The binder covered a mostly helical surface of the regulatory protein RecX from a Thermoleophilaceae bacterium, where a tyrosine and a phenylalanine formed a hydrophobic patch bordered by arginines.

Target sequence: MPSPDANQRALELAYRTLSTRDRTVAEVRALLERKGVGLEAIDHAVVELTAARFLDDERFARLFTEDKRGIERWGSQRIERDLHRRGVPDHLIEAALAVTDRDDELATAMGLLSAKLPSCGSDRDRDRAWRLLVRKGYEPELAYEAVREHGRRAQPT

Starting 64-residue minibinder: VSFFFDDDDDDASDFFARIKALVKEFRRSVSRFEDEDDEGFQRALASFKRRLRILFNRYDFRRA

Computed backbone of the complex, before any changes:
């Protein structure tokens, strides 16, 4: 069993990093390992931080997704990749992304095009728009649909 | 200020006790929120993080 000092040190390190940055369980574990904390003390810290509702991968995934969609207008592929890289379990990533349906994501993509590339009449313009959306992480077929719908709305008939 | 920290061991013990007090206050303040998406929960979490940062900054400064 880990000593009380090891458990205390693990918690102090975790509270310090969590006070300055949002972190996933995997990130807290990795930091504690790098600081030389033993596995049993790491496990103890994660259990306690989770019970205190201070560490929560589900909450992390939801807030990260909301922030990146709303403020930075990232597409789902970019959000998924970043959440995965930060160690969020796949089922929590899927749950976080599922809150926004395809129509809402399409509307977000079209809003980005209206702000960045308001004219979209030529093949060159449509290609630029598509590349922008893919770069932001929108699924290529959704990006294609967004470009087509954006062009349709910009051409009254 | 320094008068309640006469020894490094005492300082470390007192410091962790202050952390635990903040954690206890946070747990009490959020006990009424079942949904972590609640704005009240998020404000309590932000306040808790801010108080922790202040505590760590003061501790690091005094021990630097």
């Amino acid at each position: 069993m880990p000593s009380p000092d090891a458990n205390q040190r693990a918690l102090e390190l975790a509270y310090r990093t969590l006070s300055t940055r949002d972190r996933t369980v995997a990130e807290v574990r990795a930091l504690l390992e790098r600081k030389g904390v033993g596995l049993e003390a790491i496990d103890h810290a994660v259990v306690e931080l989770t019970a205190a509702r201070f560490l929560d991968d589900e909450r992390f995934a939801r807030l990260f997704t909301e922030d990146k969609r709303g403020i930075e207008r990232w597409g789902s592929q970019r959000i998924e990749r970043d959440l995965h890289r930060r160690g969020v379990p796949d089922h929590l990533i899927e749950a976080a992304l599922a809150v926004t349906d395809r129509d809402d994501e399409l509307a977000t993509a079209m809003g980005l095009l209206s702000a960045k590339l308001p004219s979209c009449g030529s093949d060159r313009d449509r290609d630029r728009a598509w590349r922008l959306l893919v770069r932001k992480g929108y699924e290529p077929e959704l990006a294609y649909e967004a470009v087509r719908e954006h062009g349709r709305r910009a051409q009254p008939t | 200020v320094s008068f309640f920290f006469d020894d490094d061991d005492d300082d470390a013990s007192d410091f962790f006790a202050r952390i635990k007090a903040l954690v206890k206050e946070f747990r009490r303040s959020v006990s009424r929120f079942e949904d972590e998406d609640d704005e009240g929960f998020q404000r309590a979490l932000a306040s808790f993080k801010r108080r922790l940062r202040i505590l760590f900054n003061r501790y690091d400064f005094r021990r630097a």

All structures and binding outcomes were predicted by computation, and none was confirmed by measurement. The binder's two helices lay across target Y15 and F54, while the acidic loop between them met target R53, R59 and R62. Each mutant was compared with the baseline, the best design up to that point.

## Mutant 1

The first mutant combined D to E at position 37, F to Y at 41 and F to S at 48, and the predicted call was much weaker binding. No reliable complex emerged. Binder F48 had rested against target F54, a hydrophobic contact that serine would replace poorly, though the other changes may also have contributed.

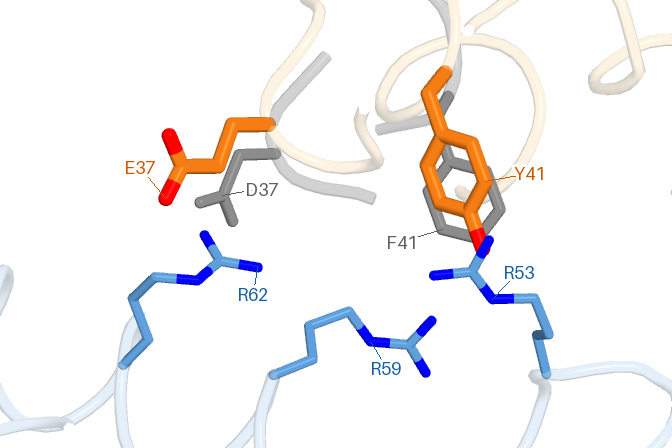
F to Y at 41 and D to E at 37 near target R53, R59 and R62, with old side chains gray, new ones orange and target residues blue. The close-ups each come from a single predicted structure, whose polar contacts are dashed; a bond that most other predictions lack is treated as absent in the text.

## Mutant 2

Q to W at position 42 and L to M at 45 were evaluated together, and the computed call was neutral. On the second helix, W42 gained packing against target R59 and L63, while M45 kept target F54 but left R59. Binder D37 also lost its salt bridge to target R62. Gains and losses may have cancelled, and the baseline stayed.

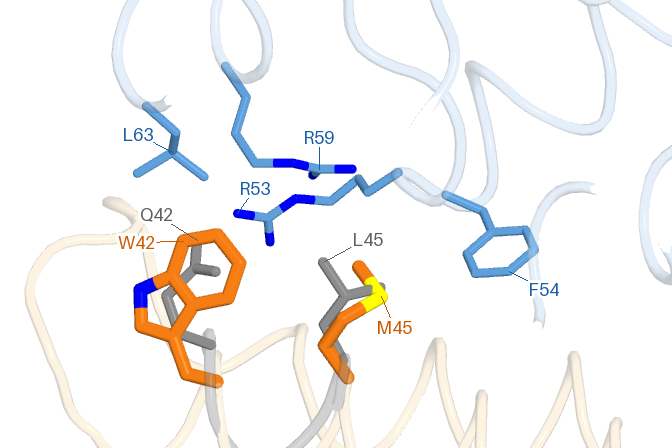
L to M at 45 and Q to W at 42 near target R53, F54, R59 and L63.

## Mutant 3

Within the binding region, F to N at position 16, F to L at 56 and D to Q at 60 strongly disfavored predicted binding. The binder could not be placed confidently. Its F16 had covered target Q8, L11 and E12, its F56 had covered Y15 and R16, and its D60 had paired with that arginine. Losing both rings and the charge plausibly stripped this end of the interface.

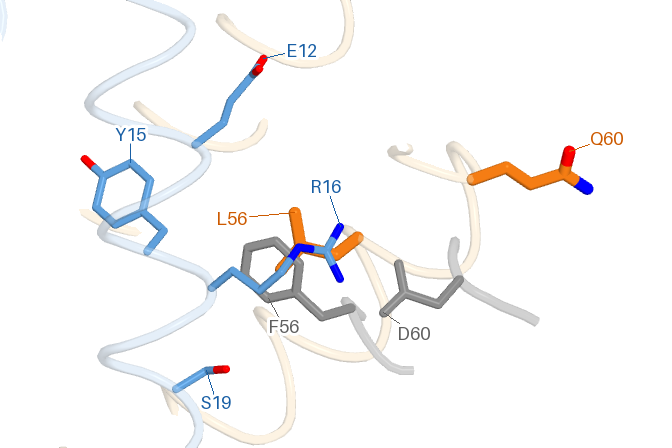
F to L at 56 and D to Q at 60 near target Y15 and R16.

## Mutant 4

F to I at position 26 with L to F at 52 was expected to leave the binder holding far less tightly. Binder L52 had nestled among target Y15, S19 and F54, where a ring might be too bulky, whereas F26 had only grazed the target. Without a dependable structure, the cause remained open.

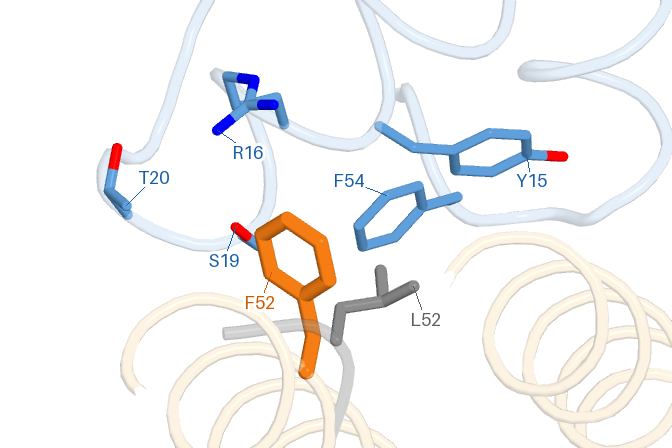
L to F at 52, overlaid on the earlier pose, near target Y15, S19 and F54.

## Mutant 5

Calculations indicated that V to F at position 23, F to S at 48 and F to W at 56 strongly disfavored complex formation. No clear binding mode remained. Both enlarged residues had faced target Y15, so crowding was possible, and the ring against target F54 was again missing.

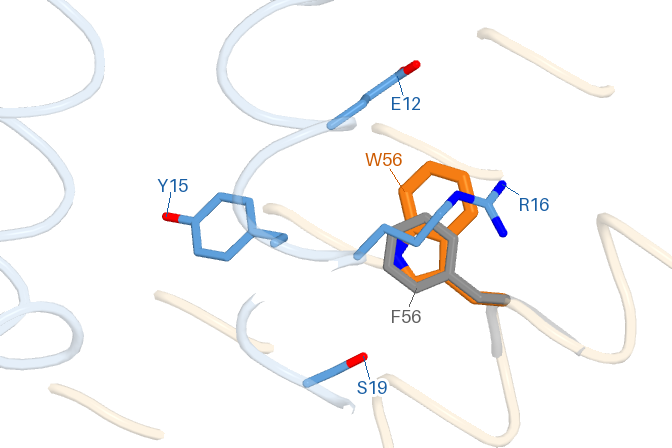
F to W at 56, overlaid on the earlier pose, near target Y15 and R16.

## Mutant 6

The changes were V to D at position 30, E to D at 36 and Q to Y at 42, and the predicted outcome was a steep decline, with no trustworthy pose. Binder V30 had made a backbone hydrogen bond to target R53. Aspartate, a poor helix former, may have unsettled that stretch, but its effect was not isolated.

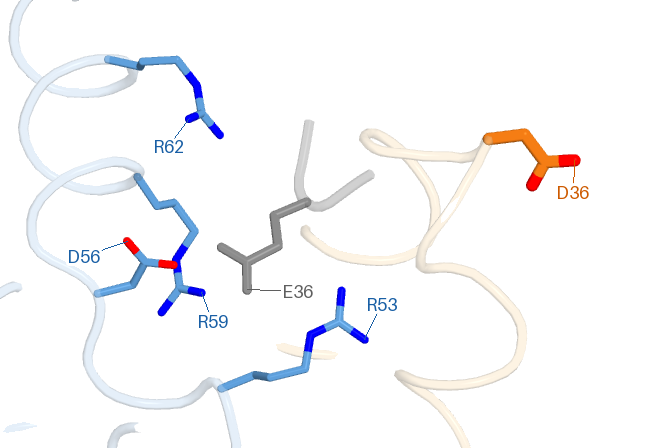
E to D at 36, overlaid on the earlier pose, near target R53, D56, R59 and R62.

## Mutant 7

Next came I to Q at position 19, F to W at 26 and E to P at 36, for which the prediction was sharply reduced binding. The complex was too uncertain to interpret. Glutamine may have spoiled binder I19's nonpolar contact with target Y15, or the larger ring or rigid proline may have distorted the binder.

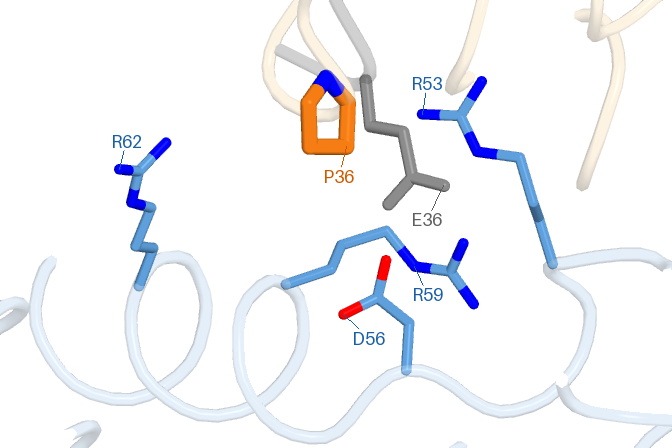
E to P at 36 near target R53, D56, R59 and R62.

## Mutant 8

F to W at position 16 and E to G at 36 were assessed, and the computed call was favorable. On the first helix, W16 kept target Q8, L11 and E12, and its larger ring also reached Y15. In the loop, G36 gave up salt bridges to target R53 and R59 but removed a negative charge near target D56, while binder D35 gained a bridge to target R62. Broader packing, relieved repulsion or a more flexible loop could each have helped. Both changes entered the baseline.

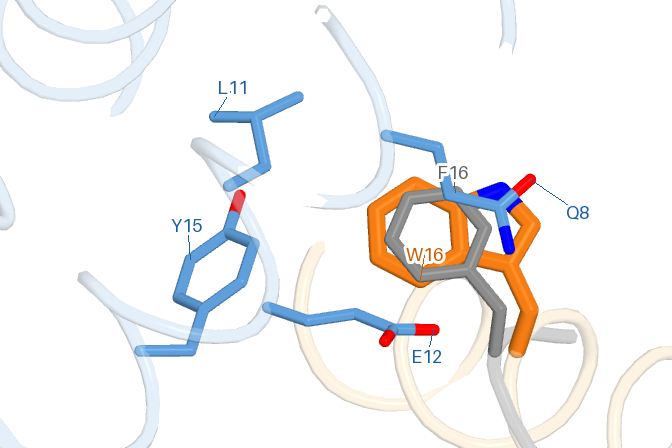
F to W at 16 near target Q8, L11, E12 and Y15.

## Mutant 9

F to L at position 15, K to Q at 20 and E to R at 34 favored binding in the model. Before and after, binder positions 15 and 34 only brushed target E12 and R53 respectively, and position 20 made no lasting contact. Binder D37 gained packing on target L63, but the contacts did not otherwise explain the improvement. All three changes were carried forward.

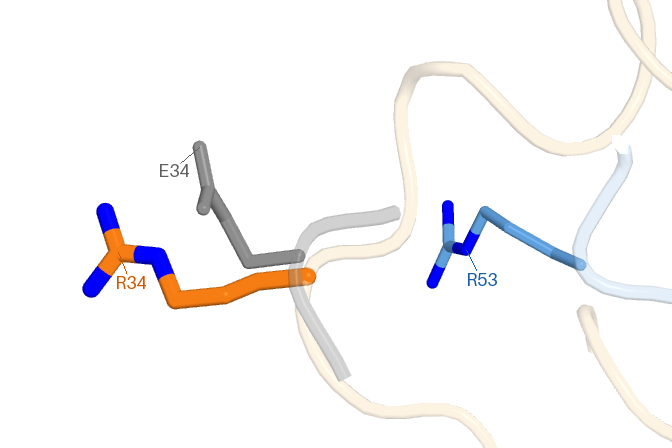
E to R at 34 near target R53.

## Mutant 10

S to E at position 29 with K to R at 49 was expected to leave binding about as tight. Position 29 stayed off the interface. Binder R49 traded lysine's salt bridge with target D22 for hydrogen bonds to the backbone of target L18 and T20, apparently an even exchange. Neither change was kept.

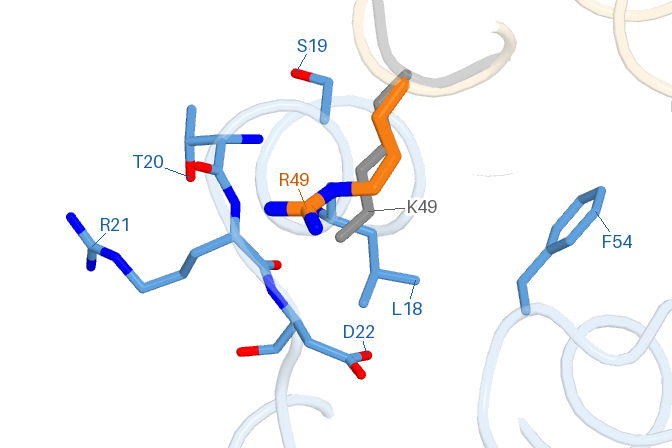
K to R at 49 near target L18, T20 and D22.

## Mutant 11

By calculation, F to Y at position 41 and D to Q at 60 greatly disfavored complex formation. Binder Y41 added hydrogen bonds to target R59 and the R53 backbone, yet Q60 lost the salt bridge to target R16, and binder D35 lost its bridge to target R62. The new bonds seemingly could not repay those losses or the cost of burying a hydroxyl, and either change could have been responsible.

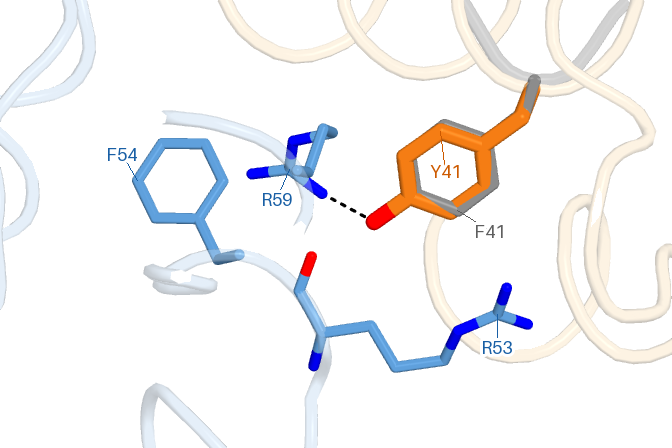
F to Y at 41 near target R53, F54 and R59.

## Mutant 12

The binder received A to G at position 12, R to Q at 28 and E to R at 39, with essentially no change in predicted binding. G12 only skimmed target Q8 and the others stayed clear of the target, which probably explained the tolerance. The baseline stood.

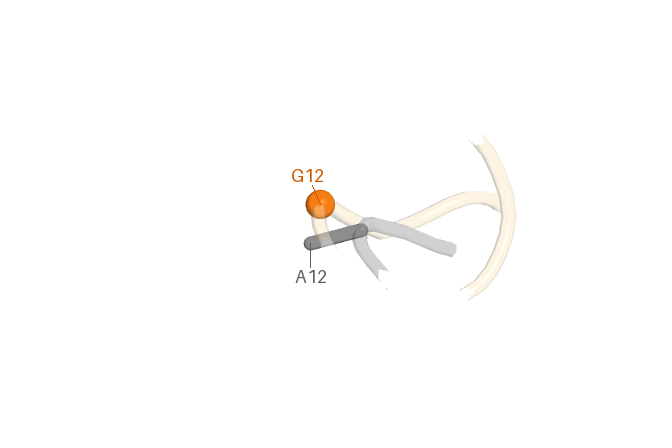
A to G at 12, with no target residue close enough to draw.

## Mutant 13

For F to Y at position 33, R to A at 34 and F to R at 41, the predicted call was far weaker binding. Binder F41 had lain against target R53 and R59, whereas R41 put a positive charge beside R53. Binder positions 30 and 33 lost their backbone hydrogen bonds to that arginine, and D35 and D37 lost their bridges to target R62, although D38 gained one. Repulsion may have displaced the loop.

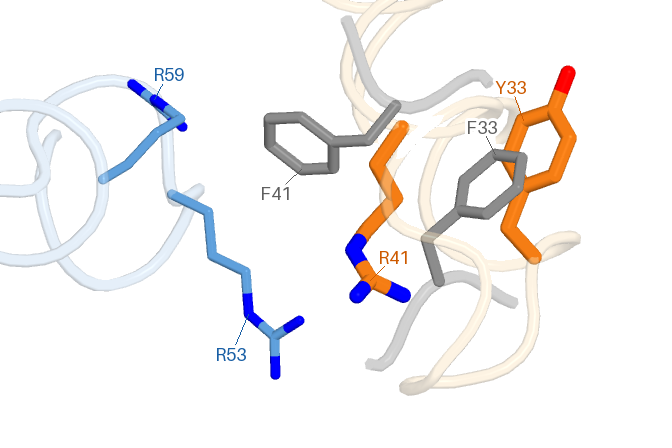
F to R at 41 and F to Y at 33 near target R53 and R59.

## Mutant 14

F to D at position 3, A to Q at 21 and R to A at 32 were evaluated, and the computed call was strongly unfavorable. None of these positions had touched the target consistently, yet the binder shifted, separating its D35 from target R62 and its D37 from target L63. The contacts did not reveal why it moved.

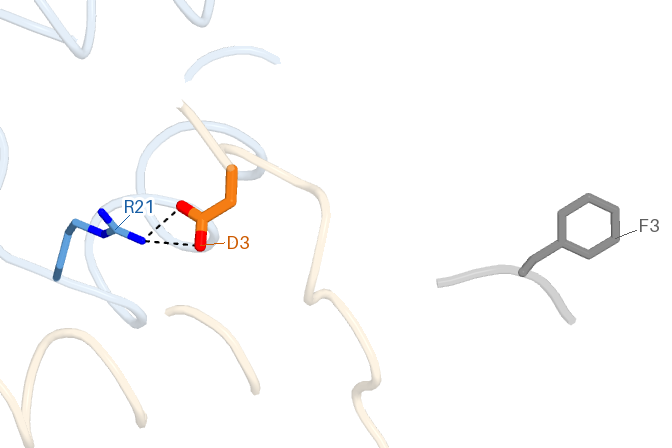
F to D at 3 near target R21, with the old binder overlaid on the new pose.

## Mutant 15

At the interface, V to W at position 30, D to Q at 37 and R to Q at 53 heavily disfavored modelled binding, leaving no credible complex. Binder D37 had paired with target R62, and binder R53 had hydrogen-bonded to the backbone of target S19. Glutamine lacks the charge of one and the reach of the other, and W30 may have added crowding.

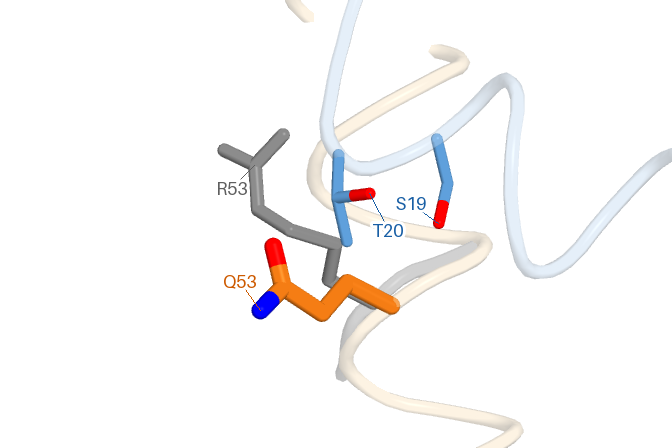
R to Q at binder position 53, overlaid on the earlier pose, near target S19 and T20.

## Mutant 16

D to R at position 10 with K to R at 49 was predicted to leave the binder holding about as tightly. Position 10 made no stable contact. Binder R49 again exchanged the bridge to target D22 for hydrogen bonds, now to the backbone of target L18, T20 and R21, suggesting that either basic residue served. The baseline was retained.

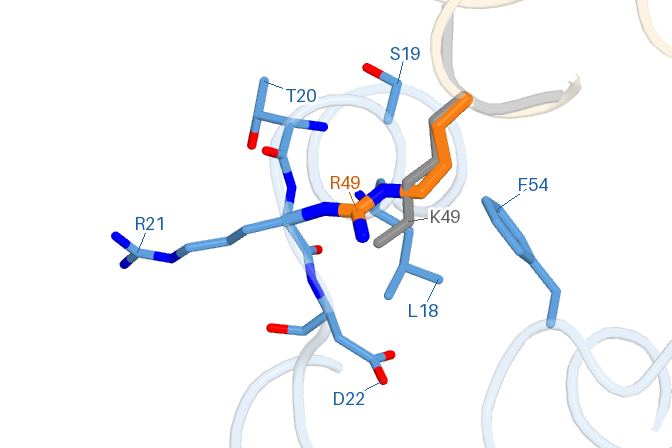
K to R at 49 near target L18, T20, R21 and D22.

## Mutant 17

Calculations indicated that F to L at position 33, F to V at 48 and L to Q at 52 strongly disfavored complex formation. The binder's placement became uncertain. Its F48 and L52 had both pressed on target F54, so shrinking one and making the other polar plausibly weakened the hydrophobic center.

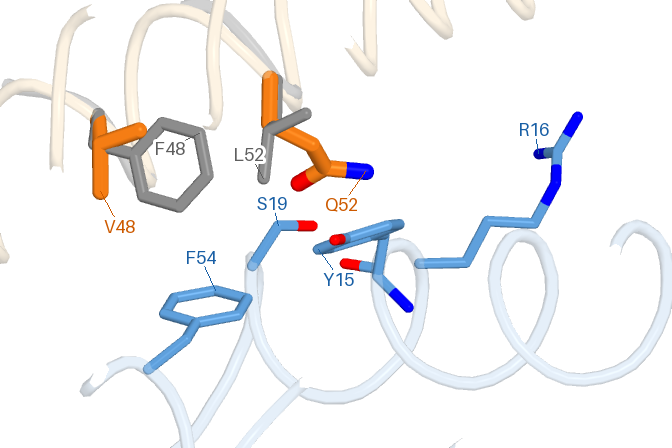
L to Q at 52 and F to V at 48, overlaid on the earlier pose, near target Y15, S19 and F54.

## What the predictions favored

The best design was mutant 9, predicted to bind far better than the start. It carried L15, W16, Q20, R34 and G36.

Final sequence: VSFFFDDDDDDASDLWARIQALVKEFRRSVSRFRDGDDEGFQRALASFKRRLRILFNRYDFRRA

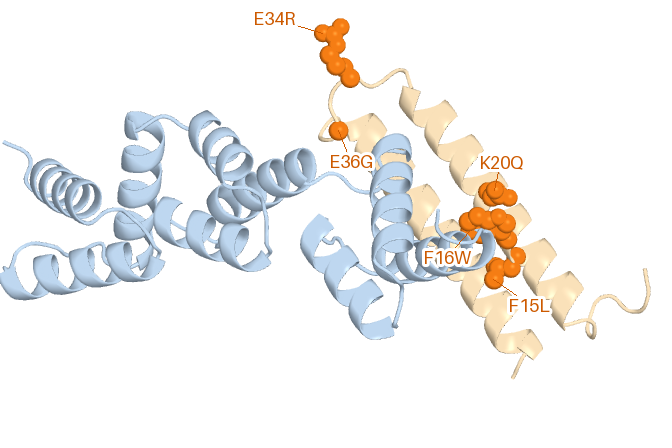
The final complex, with the target pale blue, the binder pale orange and side chains that differ from the start as orange spheres.

The predictions favored a hydrophobic center, with binder I19, V23, L52 and F56 against target Y15, and binder L45, F48 and L52 against target F54. They also favored tryptophan at position 16 together with glycine at 36. Binder F41 suited the flanks of target R53 and R59, and every mutant carrying tyrosine or arginine there fared far worse.

Around that center, the favored design paired binder D35 and D37 with target R62, and binder D60 with target R16. It kept backbone hydrogen bonds from binder V30 and F33 to target R53, and placed binder R53 against target S19. Position 49 accepted lysine or arginine.

The predictions argued against small residues at 48, bulky or polar ones at 52, replacing V30, and removing the charge at 60. Each of those changes came with others, so these cautions rested on combinations. Extra hydrogen bonds did not ensure better predicted binding, and changes away from the interface were not always harmless.